# Side-chain replacements in a minibinder against tetrahydromethanopterin S-methyltransferase

The target is tetrahydromethanopterin S-methyltransferase from Methanosarcinaceae.

Target sequence: MGWPVISGDYIVGDPKSPVAVVTLASDYQSLNLKNYAICGTCFTENFGIEKVIVNVLSNPRISCLVVCGQESDHFAGQSLLALAENGVSAFGGSKRIIGSEGVIPYLDDIPATAISRFLREIEVIDLVGTTDPAVIQQAIDSCSRKERGEAPELSMPEINEHSWKKYEPEVKKNIMSKIKKG

Starting binder sequence: MISKEEFEEIVEKEIDEIFDAYDEFYEANKKNHYSREVADELFLDDLRKLEEFVEKYIEEEKKQ

Structure prediction before any mutation:
């Protein structure tokens, strides 16, 4: 039974650490960070975020997610922060991140219960745009001292990939409405 | 400057083409260990560029 569950662009530190780190578009190896469970990139406002959620939740010791580094071209950092602040809308049977500036900010590859667990169990720390290792490390160390209040759920969320074709009507509607209002 | 109706037709066709290209790429590669992330980034780049194209048209229309 291995952790992390989903492969990606990351490095494992101390799996017993309560802190996960997302460096967005920045190279985490050059930051020389310590005392984290997992540290990796996240480029997209959909699948990238879904992978983060699954890997974070599959380690029950993790309670804190530090989001740092250079923002991705697709607003993955902004979308993670919006998720933590607002959750998702269930409009039209899709789980759209409320307040995301991404084009396709849907978390439909993971179950709604995984998103609810993430929002309930994980504190998200906003350091989007921060590349100073000392500032990031201070946030990691601060999160490491916090006690988890409630026992985490032990179930492991599944990820079921699908094509984005189903989003075409809504994306088309949103873009076309901008032209008509313009 | 082209009319709003003509612009709408162009944009709608571009959206259709972008989604069709992505769906073809996804179907062709889901069985071949190819990174989903690379395909997603290329697709999102196309959609982002289209949104910028729409924004530029709207800004130019306001100058009329």
């Amino acid at each position: 039974m291995g952790w992390p569950v989903i492969s990606g662009d990351y490095i494992v530190g101390d799996p017993k650490s309560p802190v996960a780190v997302v460096t967005l578009a920045s190279d985490y190896q050059s930051l020389n960070l310590k005392n984290y469970a997992i540290c990796g990139t996240c480029f997209t406002e959909n699948f990238g975020i879904e992978k983060v959620i699954v890997n974070v939740l599959s380690n029950p010791r993790i309670s804190c997610l530090v989001v740092c580094g250079q923002e991705s071209d697709h607003f993955a950092g902004q979308s993670l922060l919006a998720l933590a602040e607002n959750g998702v809308s269930a409009f039209g049977g899709s789980k759209r991140i409320i307040g995301s500036e991404g084009v396709i900010p849907y978390l439909d590859d993971i179950p709604a219960t995984a998103i609810s667990r993430f929002l309930r169990e994980i504190e998200v720390i906003d350091l989007v745009g921060t590349t100073d290792p000392a500032v990031i490390q201070q946030a990691i160390d601060s999160c490491s001292r916090k006690e988890r209040g409630e026992a985490p759920e032990l179930s492991m969320p599944e990820i079921n990939e699908h094509s984005w074709k189903k989003y075409e009507p809504e994306v088309k509607k949103n873009i076309m409405s901008k032209i008509k209002k313009g | 400057m082209i009319s709003k109706e003509e612009f709408e037709e162009i944009v709608e066709k571009e959206i259709d083409e972008i989604f069709d290209a992505y769906d073809e790429f996804y179907e062709a590669n889901k069985k071949n260990h190819y990174s989903r992330e690379v395909a997603d980034e290329l697709f999102l780049d196309d959609l982002r560029k289209l949104e910028e194209f729409v924004e530029k048209y709207i800004e130019e229309e306001k100058k009329q």

Every structure and every change in binding described here is a prediction, not a measurement.

## 1. Positions 4, 19, 26 and 43

Applied to the starting binder, the first baseline, K to Q at position 4, F to Y at 19, Y to F at 26 and F to K at 43 are predicted to strongly disfavor binding. No reliable pose emerges. Binder F19 originally nestles among target W164, K165, Y167, E168 and V171, and binder F43 also meets W164. Adding a hydroxyl and a charge may disturb this packing, though no replacement is isolated.

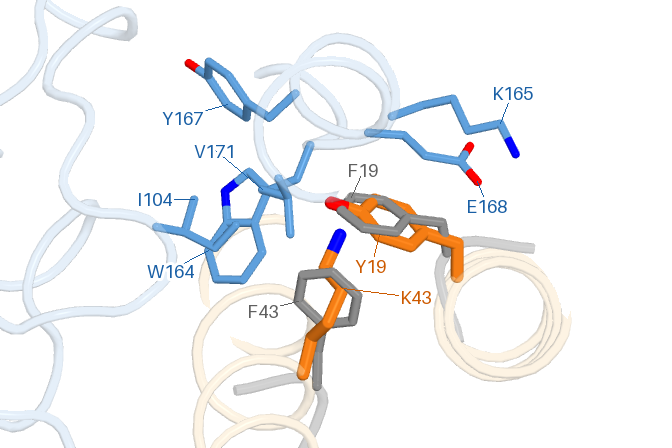
F to Y at 19 and F to K at 43, overlaid on the earlier pose, with old side chains gray, new ones orange and target residues, including W164 and Y167, blue. Only one of the repeated predictions is pictured each time, with dashes for its possible hydrogen bonds; a bond that most other predictions lack is treated as absent in the text.

## 2. Position 31

The variant with K to G at position 31 is predicted to bind the target better. The lysine, in the binder's loop, makes no lasting contact, and glycine only grazes target E161. Contacts explain little here, but glycine's backbone freedom may ease the turn between the helices. This variant becomes the baseline.

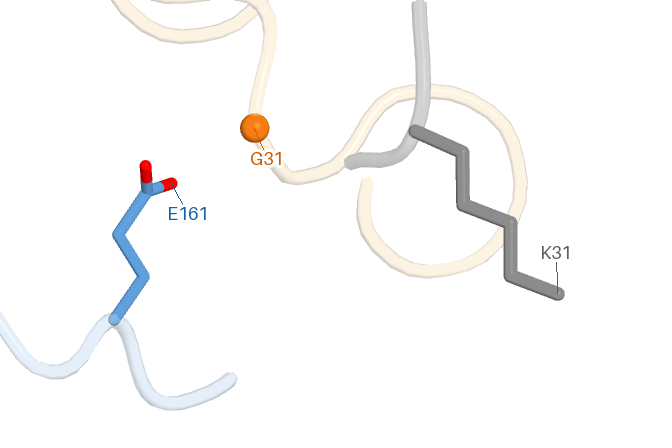
K to G at 31 near target E161, with the old binder overlaid on the new pose.

## 3. Positions 19 and 44

The variant with F to I at position 19 and L to M at 44 shows much poorer predicted binding. Its placement is uncertain. In the baseline, binder L44 on the second helix fits among target T44, E45, H74, I104 and W164. Either flexible methionine or the missing ring at 19 could loosen the fit.

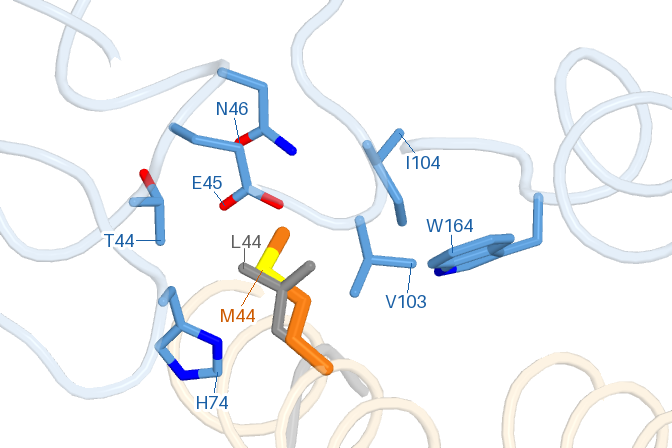
L to M at 44 among target T44, E45, H74, I104 and W164.

## 4. Positions 36 and 52

With R to I at position 36 and E to R at 52, predicted binding deteriorates sharply versus the baseline. Binder R36, on the second helix, lies against target F47 and forms salt bridges with D109 and E161, whereas isoleucine merely brushes target N160. Position 52, previously unengaged, gains a bridge to target D73, which apparently cannot compensate.

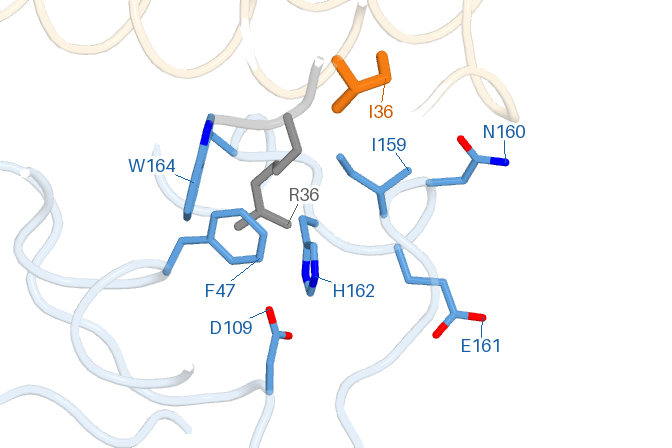
R to I at 36 near target F47, D109, N160 and E161.

## 5. Position 45

Against the baseline, D to S at position 45 is predicted to leave binding essentially unchanged. The second-helix aspartate hydrogen-bonds to target H74, which the shorter serine scarcely reaches. That bond therefore seems to contribute little, and the baseline keeps D45.

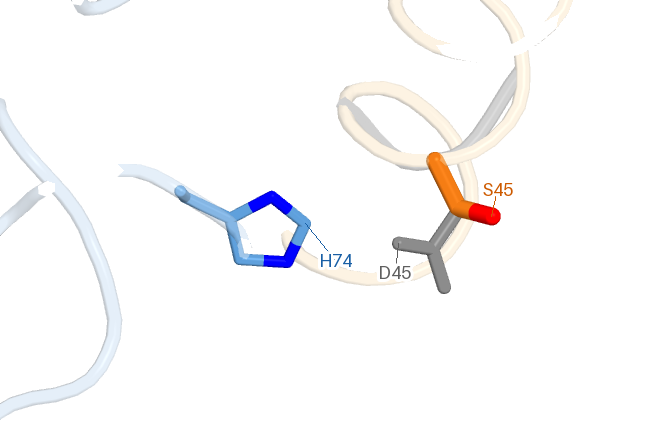
D to S at 45 beside target H74.

## 6. Position 8

Applied to the baseline, E to M at position 8 is predicted to be binding-neutral. From the first helix, both side chains rest on target M176, I179 and K180, and binder I58 gains contact with target G182. Methionine suits this largely nonpolar patch, but glutamate's methylene groups may serve equally well. The replacement is not retained.

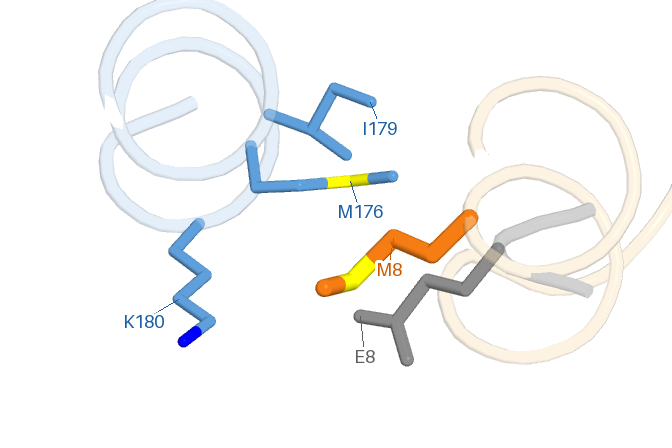
E to M at 8 against target M176, I179 and K180.

## 7. Position 36

The variant with R to N at position 36 is predicted to bind the target far worse. Short, neutral asparagine keeps none of arginine's contacts with target F47, D109 and E161, and binder H33 loses its hydrogen bond to E161. This lone replacement suggests that the acidic patch calls for arginine's reach and positive charge.

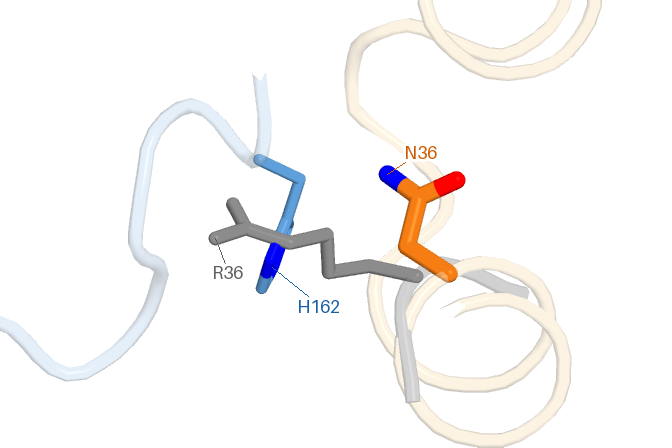
R to N at 36 near target H162, with the old binder overlaid on the new pose.

## 8. Position 37

The variant with E to K at position 37 shows much poorer predicted binding. The salt bridge to target K51 disappears, and the new lysine finds no stable partner. Nearby, binder H33 and R36 both lose contact with target F47, so charge repulsion may unsettle this end of the second helix.

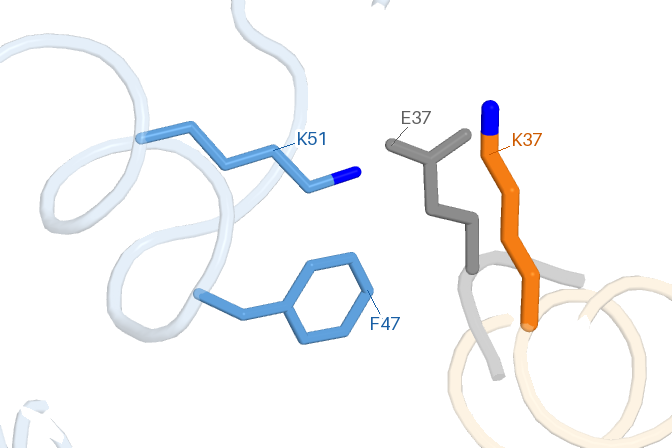
E to K at 37 near target F47 and K51.

## 9. Position 37 again

With E to D at position 37, predicted binding holds steady versus the baseline. Aspartate is shorter but still pairs with target K51. Taken with the lysine variant, this implies that charge matters more than length here. E37 stays in the baseline.

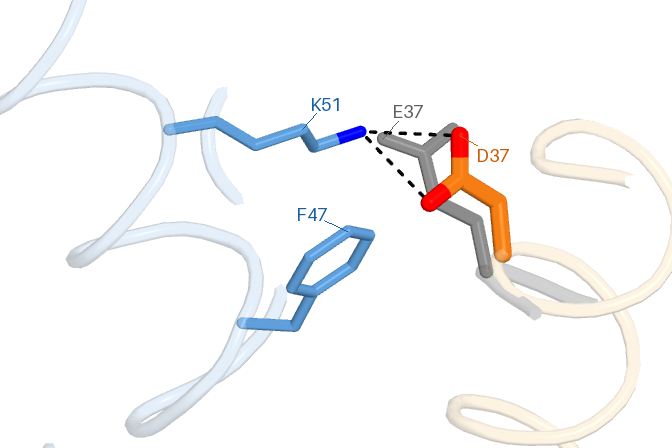
E to D at 37 near target F47 and K51.

## 10. Positions 19, 36, 40 and 61

Against the baseline, F to L at position 19, R to E at 36, D to S at 40 and E to A at 61 are predicted to give a much poorer binder. No dependable complex is obtained. Glutamate at 36 would face the target's acidic D109 and E161, a plausible cause. Smaller side chains at 19 and 40 could also thin the packing around target W164, while binder E61 has little contact to lose.

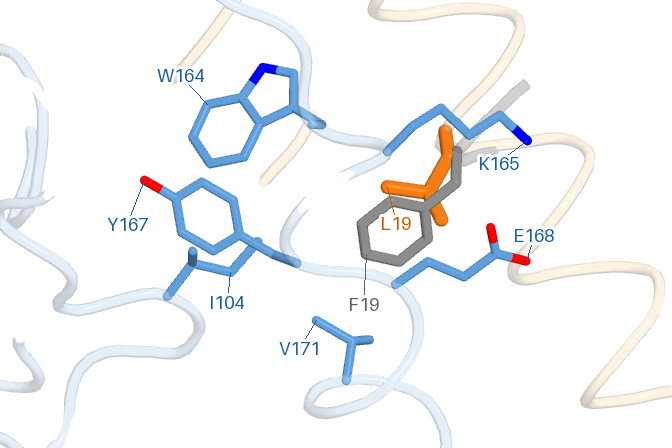
F to L at 19 among target W164, Y167 and V171.

## 11. Positions 8, 22, 33 and 51

Applied to the baseline, E to L at position 8, Y to L at 22, H to Q at 33 and E to L at 51 are predicted to disfavor binding. The leucines preserve their predecessors' packing partners, and L51 adds target V103. Binder H33, however, lies against target I6 and F47 and hydrogen-bonds to E161, whereas glutamine only skims that surface. Losing the ring may explain the decline, though it is not tested alone.

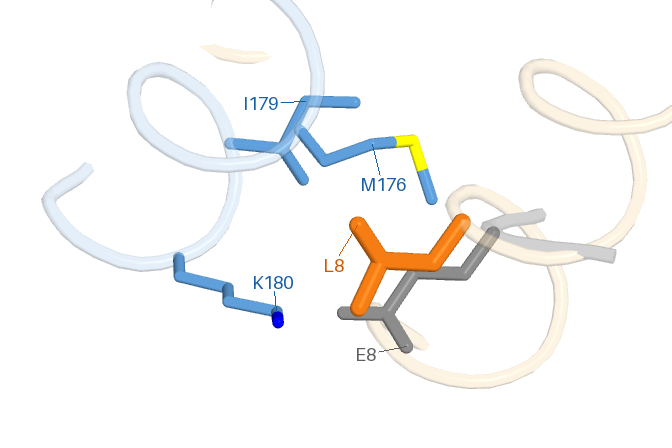
E to L at 8 against target M176, I179 and K180.

## 12. Positions 4, 11, 19 and 41

The variant with K to I at position 4, V to M at 11, F to K at 19 and E to Q at 41 is predicted to bind far worse. Its pose is unresolved. Lysine at 19 would put a charge where a ring meets target W164, Y167 and V171, which is probably costly. Altered packing on target I179, from positions 4 and 11, or on target F43, from 41, may contribute.

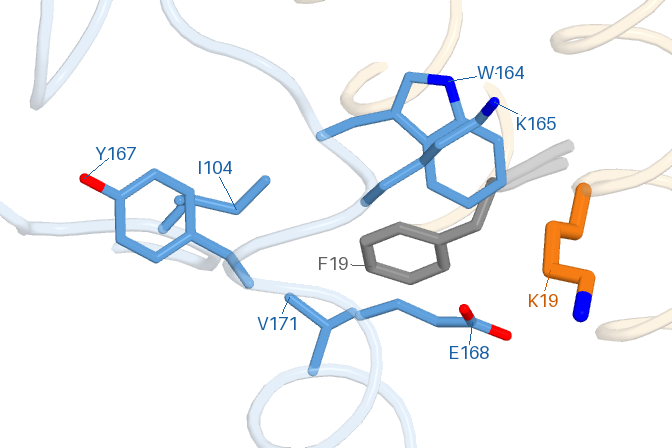
F to K at 19 among target W164, Y167, E168 and V171.

## 13. Positions 26, 36, 45 and 47

The variant with Y to K at position 26, R to Q at 36, D to N at 45 and L to R at 47 shows much poorer predicted binding. It cannot be placed with confidence. Losing binder R36 might suffice, but the variant also removes tyrosine's hydrogen bonds to the target backbone at E161 and H162 and directs a charge toward the target's nonpolar V103 and I104.

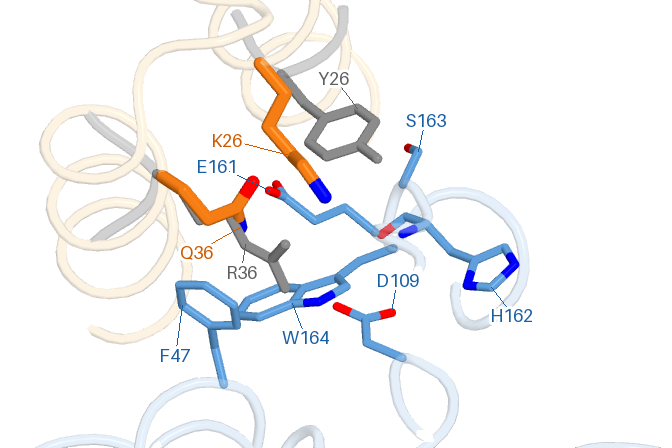
Y to K at 26 and R to Q at 36, overlaid on the earlier pose, near target F47, D109, E161 and H162.

## 14. Positions 8, 16, 22 and 26

With E to M at position 8, D to S at 16, Y to H at 22 and Y to L at 26, predicted binding improves over the baseline. On the first helix, binder D16 pairs with target K172 but sits near the like-charged E168, whereas serine hydrogen-bonds to both. Binder M8 and H22 keep the earlier packing partners, while L26 gives up tyrosine's backbone bonds. Binder H33 and R36 also lose their bonds to target E161.

Relief of repulsion at 16 is a plausible source of the gain, especially as M8 alone appears neutral, but no variant isolates it. All four replacements enter the baseline.

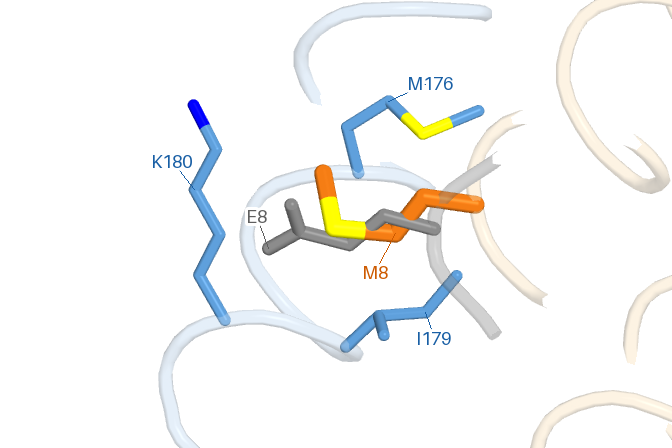
E to M at 8 beside target M176, I179 and K180.

## 15. Position 40

Against the new baseline, D to H at position 40 is predicted to leave binding about the same. Histidine keeps the contact with target W164 and adds F47, but binder E37 and E41 lose packing on target K51 and F43, respectively. These shifts may cancel, and D40 stays.

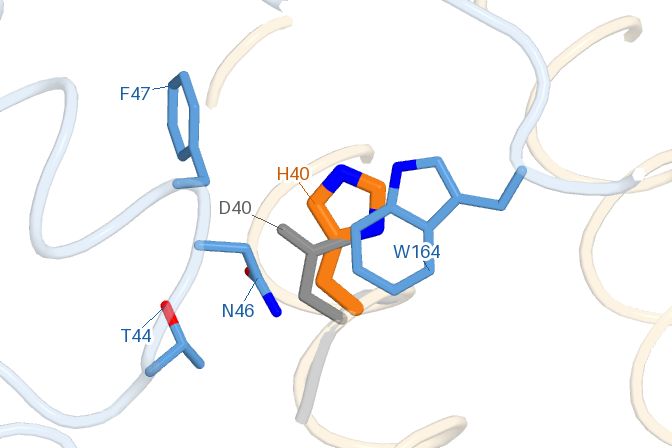
D to H at 40 near target F47 and W164.

## 16. Positions 12, 31, 43 and 51

Applied to the baseline, E to M at position 12, G to S at 31, F to V at 43 and E to Y at 51 are predicted to strongly disfavor binding. Without a credible pose, the cause remains open. Methionine cannot keep the salt bridge to target K172, and serine restricts the loop. Valine offers less surface to target I104 and W164, while tyrosine adds bulk beside target I175.

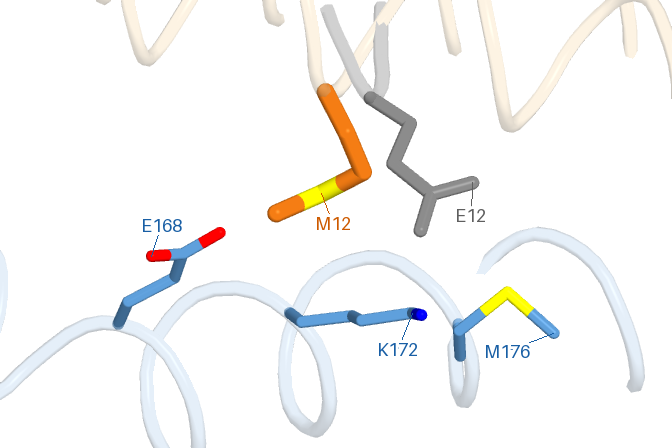
E to M at 12 near target E168, K172 and M176.

## 17. Positions 41 and 43

The variant with E to L at position 41 and F to L at 43 is predicted to bind the target better. On the second helix, position 41 shifts from target F43 to T44. Binder L43 keeps target W164 but releases I104, which binder F19 now reaches while leaving target K165. Removing a charge and rearranging the nonpolar packing may improve the fit, though neither replacement can be credited alone. Both are carried forward.

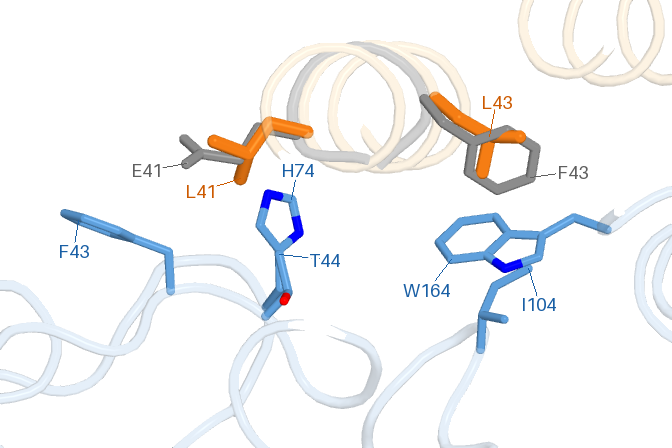
E to L at 41 and F to L at 43 near target F43, T44, I104 and W164.

## 18. Positions 33 and 51

The variant with H to K at position 33 and E to I at 51 shows much poorer predicted binding. Lysine abandons histidine's contacts with target I6 and F47. Isoleucine keeps target I175 and adds V103, but forfeits the salt bridge to K178. Either loss could be responsible, and the baseline stands.

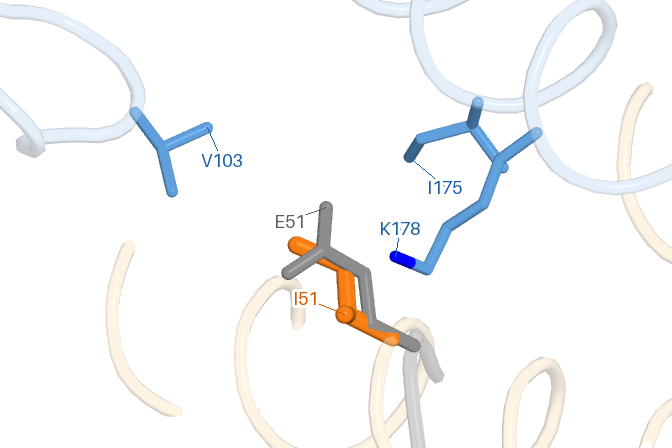
E to I at 51 near target V103, I175 and K178.

## What the predictions favor

The best design is variant 17, predicted to bind far better than the start. It carries the new residues M8, S16, H22, L26, G31, L41 and L43.

Final sequence: MISKEEFMEIVEKEISEIFDAHDEFLEANKGNHYSREVADLLLLDDLRKLEEFVEKYIEEEKKQ

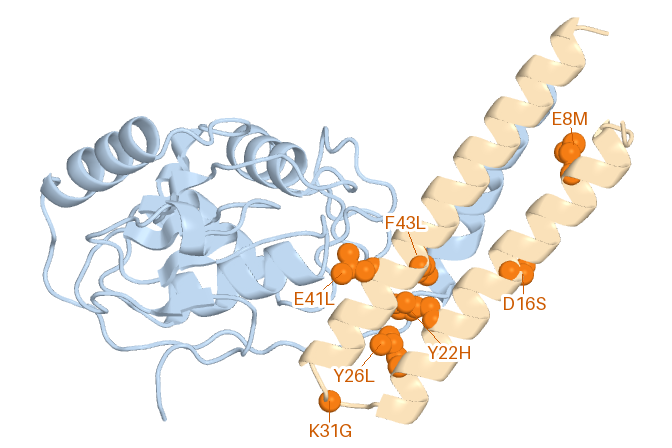
The final complex, with the target pale blue, the binder pale orange and side chains that differ from the start as orange spheres.

The predictions favor a nonpolar center, with binder F19 against target I104, W164, Y167 and V171, and leucines at 41, 43, 44 and 47 on the adjoining surface. Binder F7, M8, V11 and I15 extend this packing along target I175, M176 and I179. Every variant lacking F19 fares far worse, although each carries other replacements too.

The clearest preferences are for a long, positive arginine at binder position 36, facing target F47 and D109, and an acid at 37, facing target K51. Glycine is favored in the loop at 31. Evidence from combined replacements also supports a small, neutral polar residue at 16 and keeping H33 and E51, while positions 8, 40 and 45 tolerate the single replacements tried.

The predictions argue against trading R36 for a shorter, neutral residue or reversing the charge at 37 and, less directly, against placing charges at the nonpolar positions 19, 43 and 47.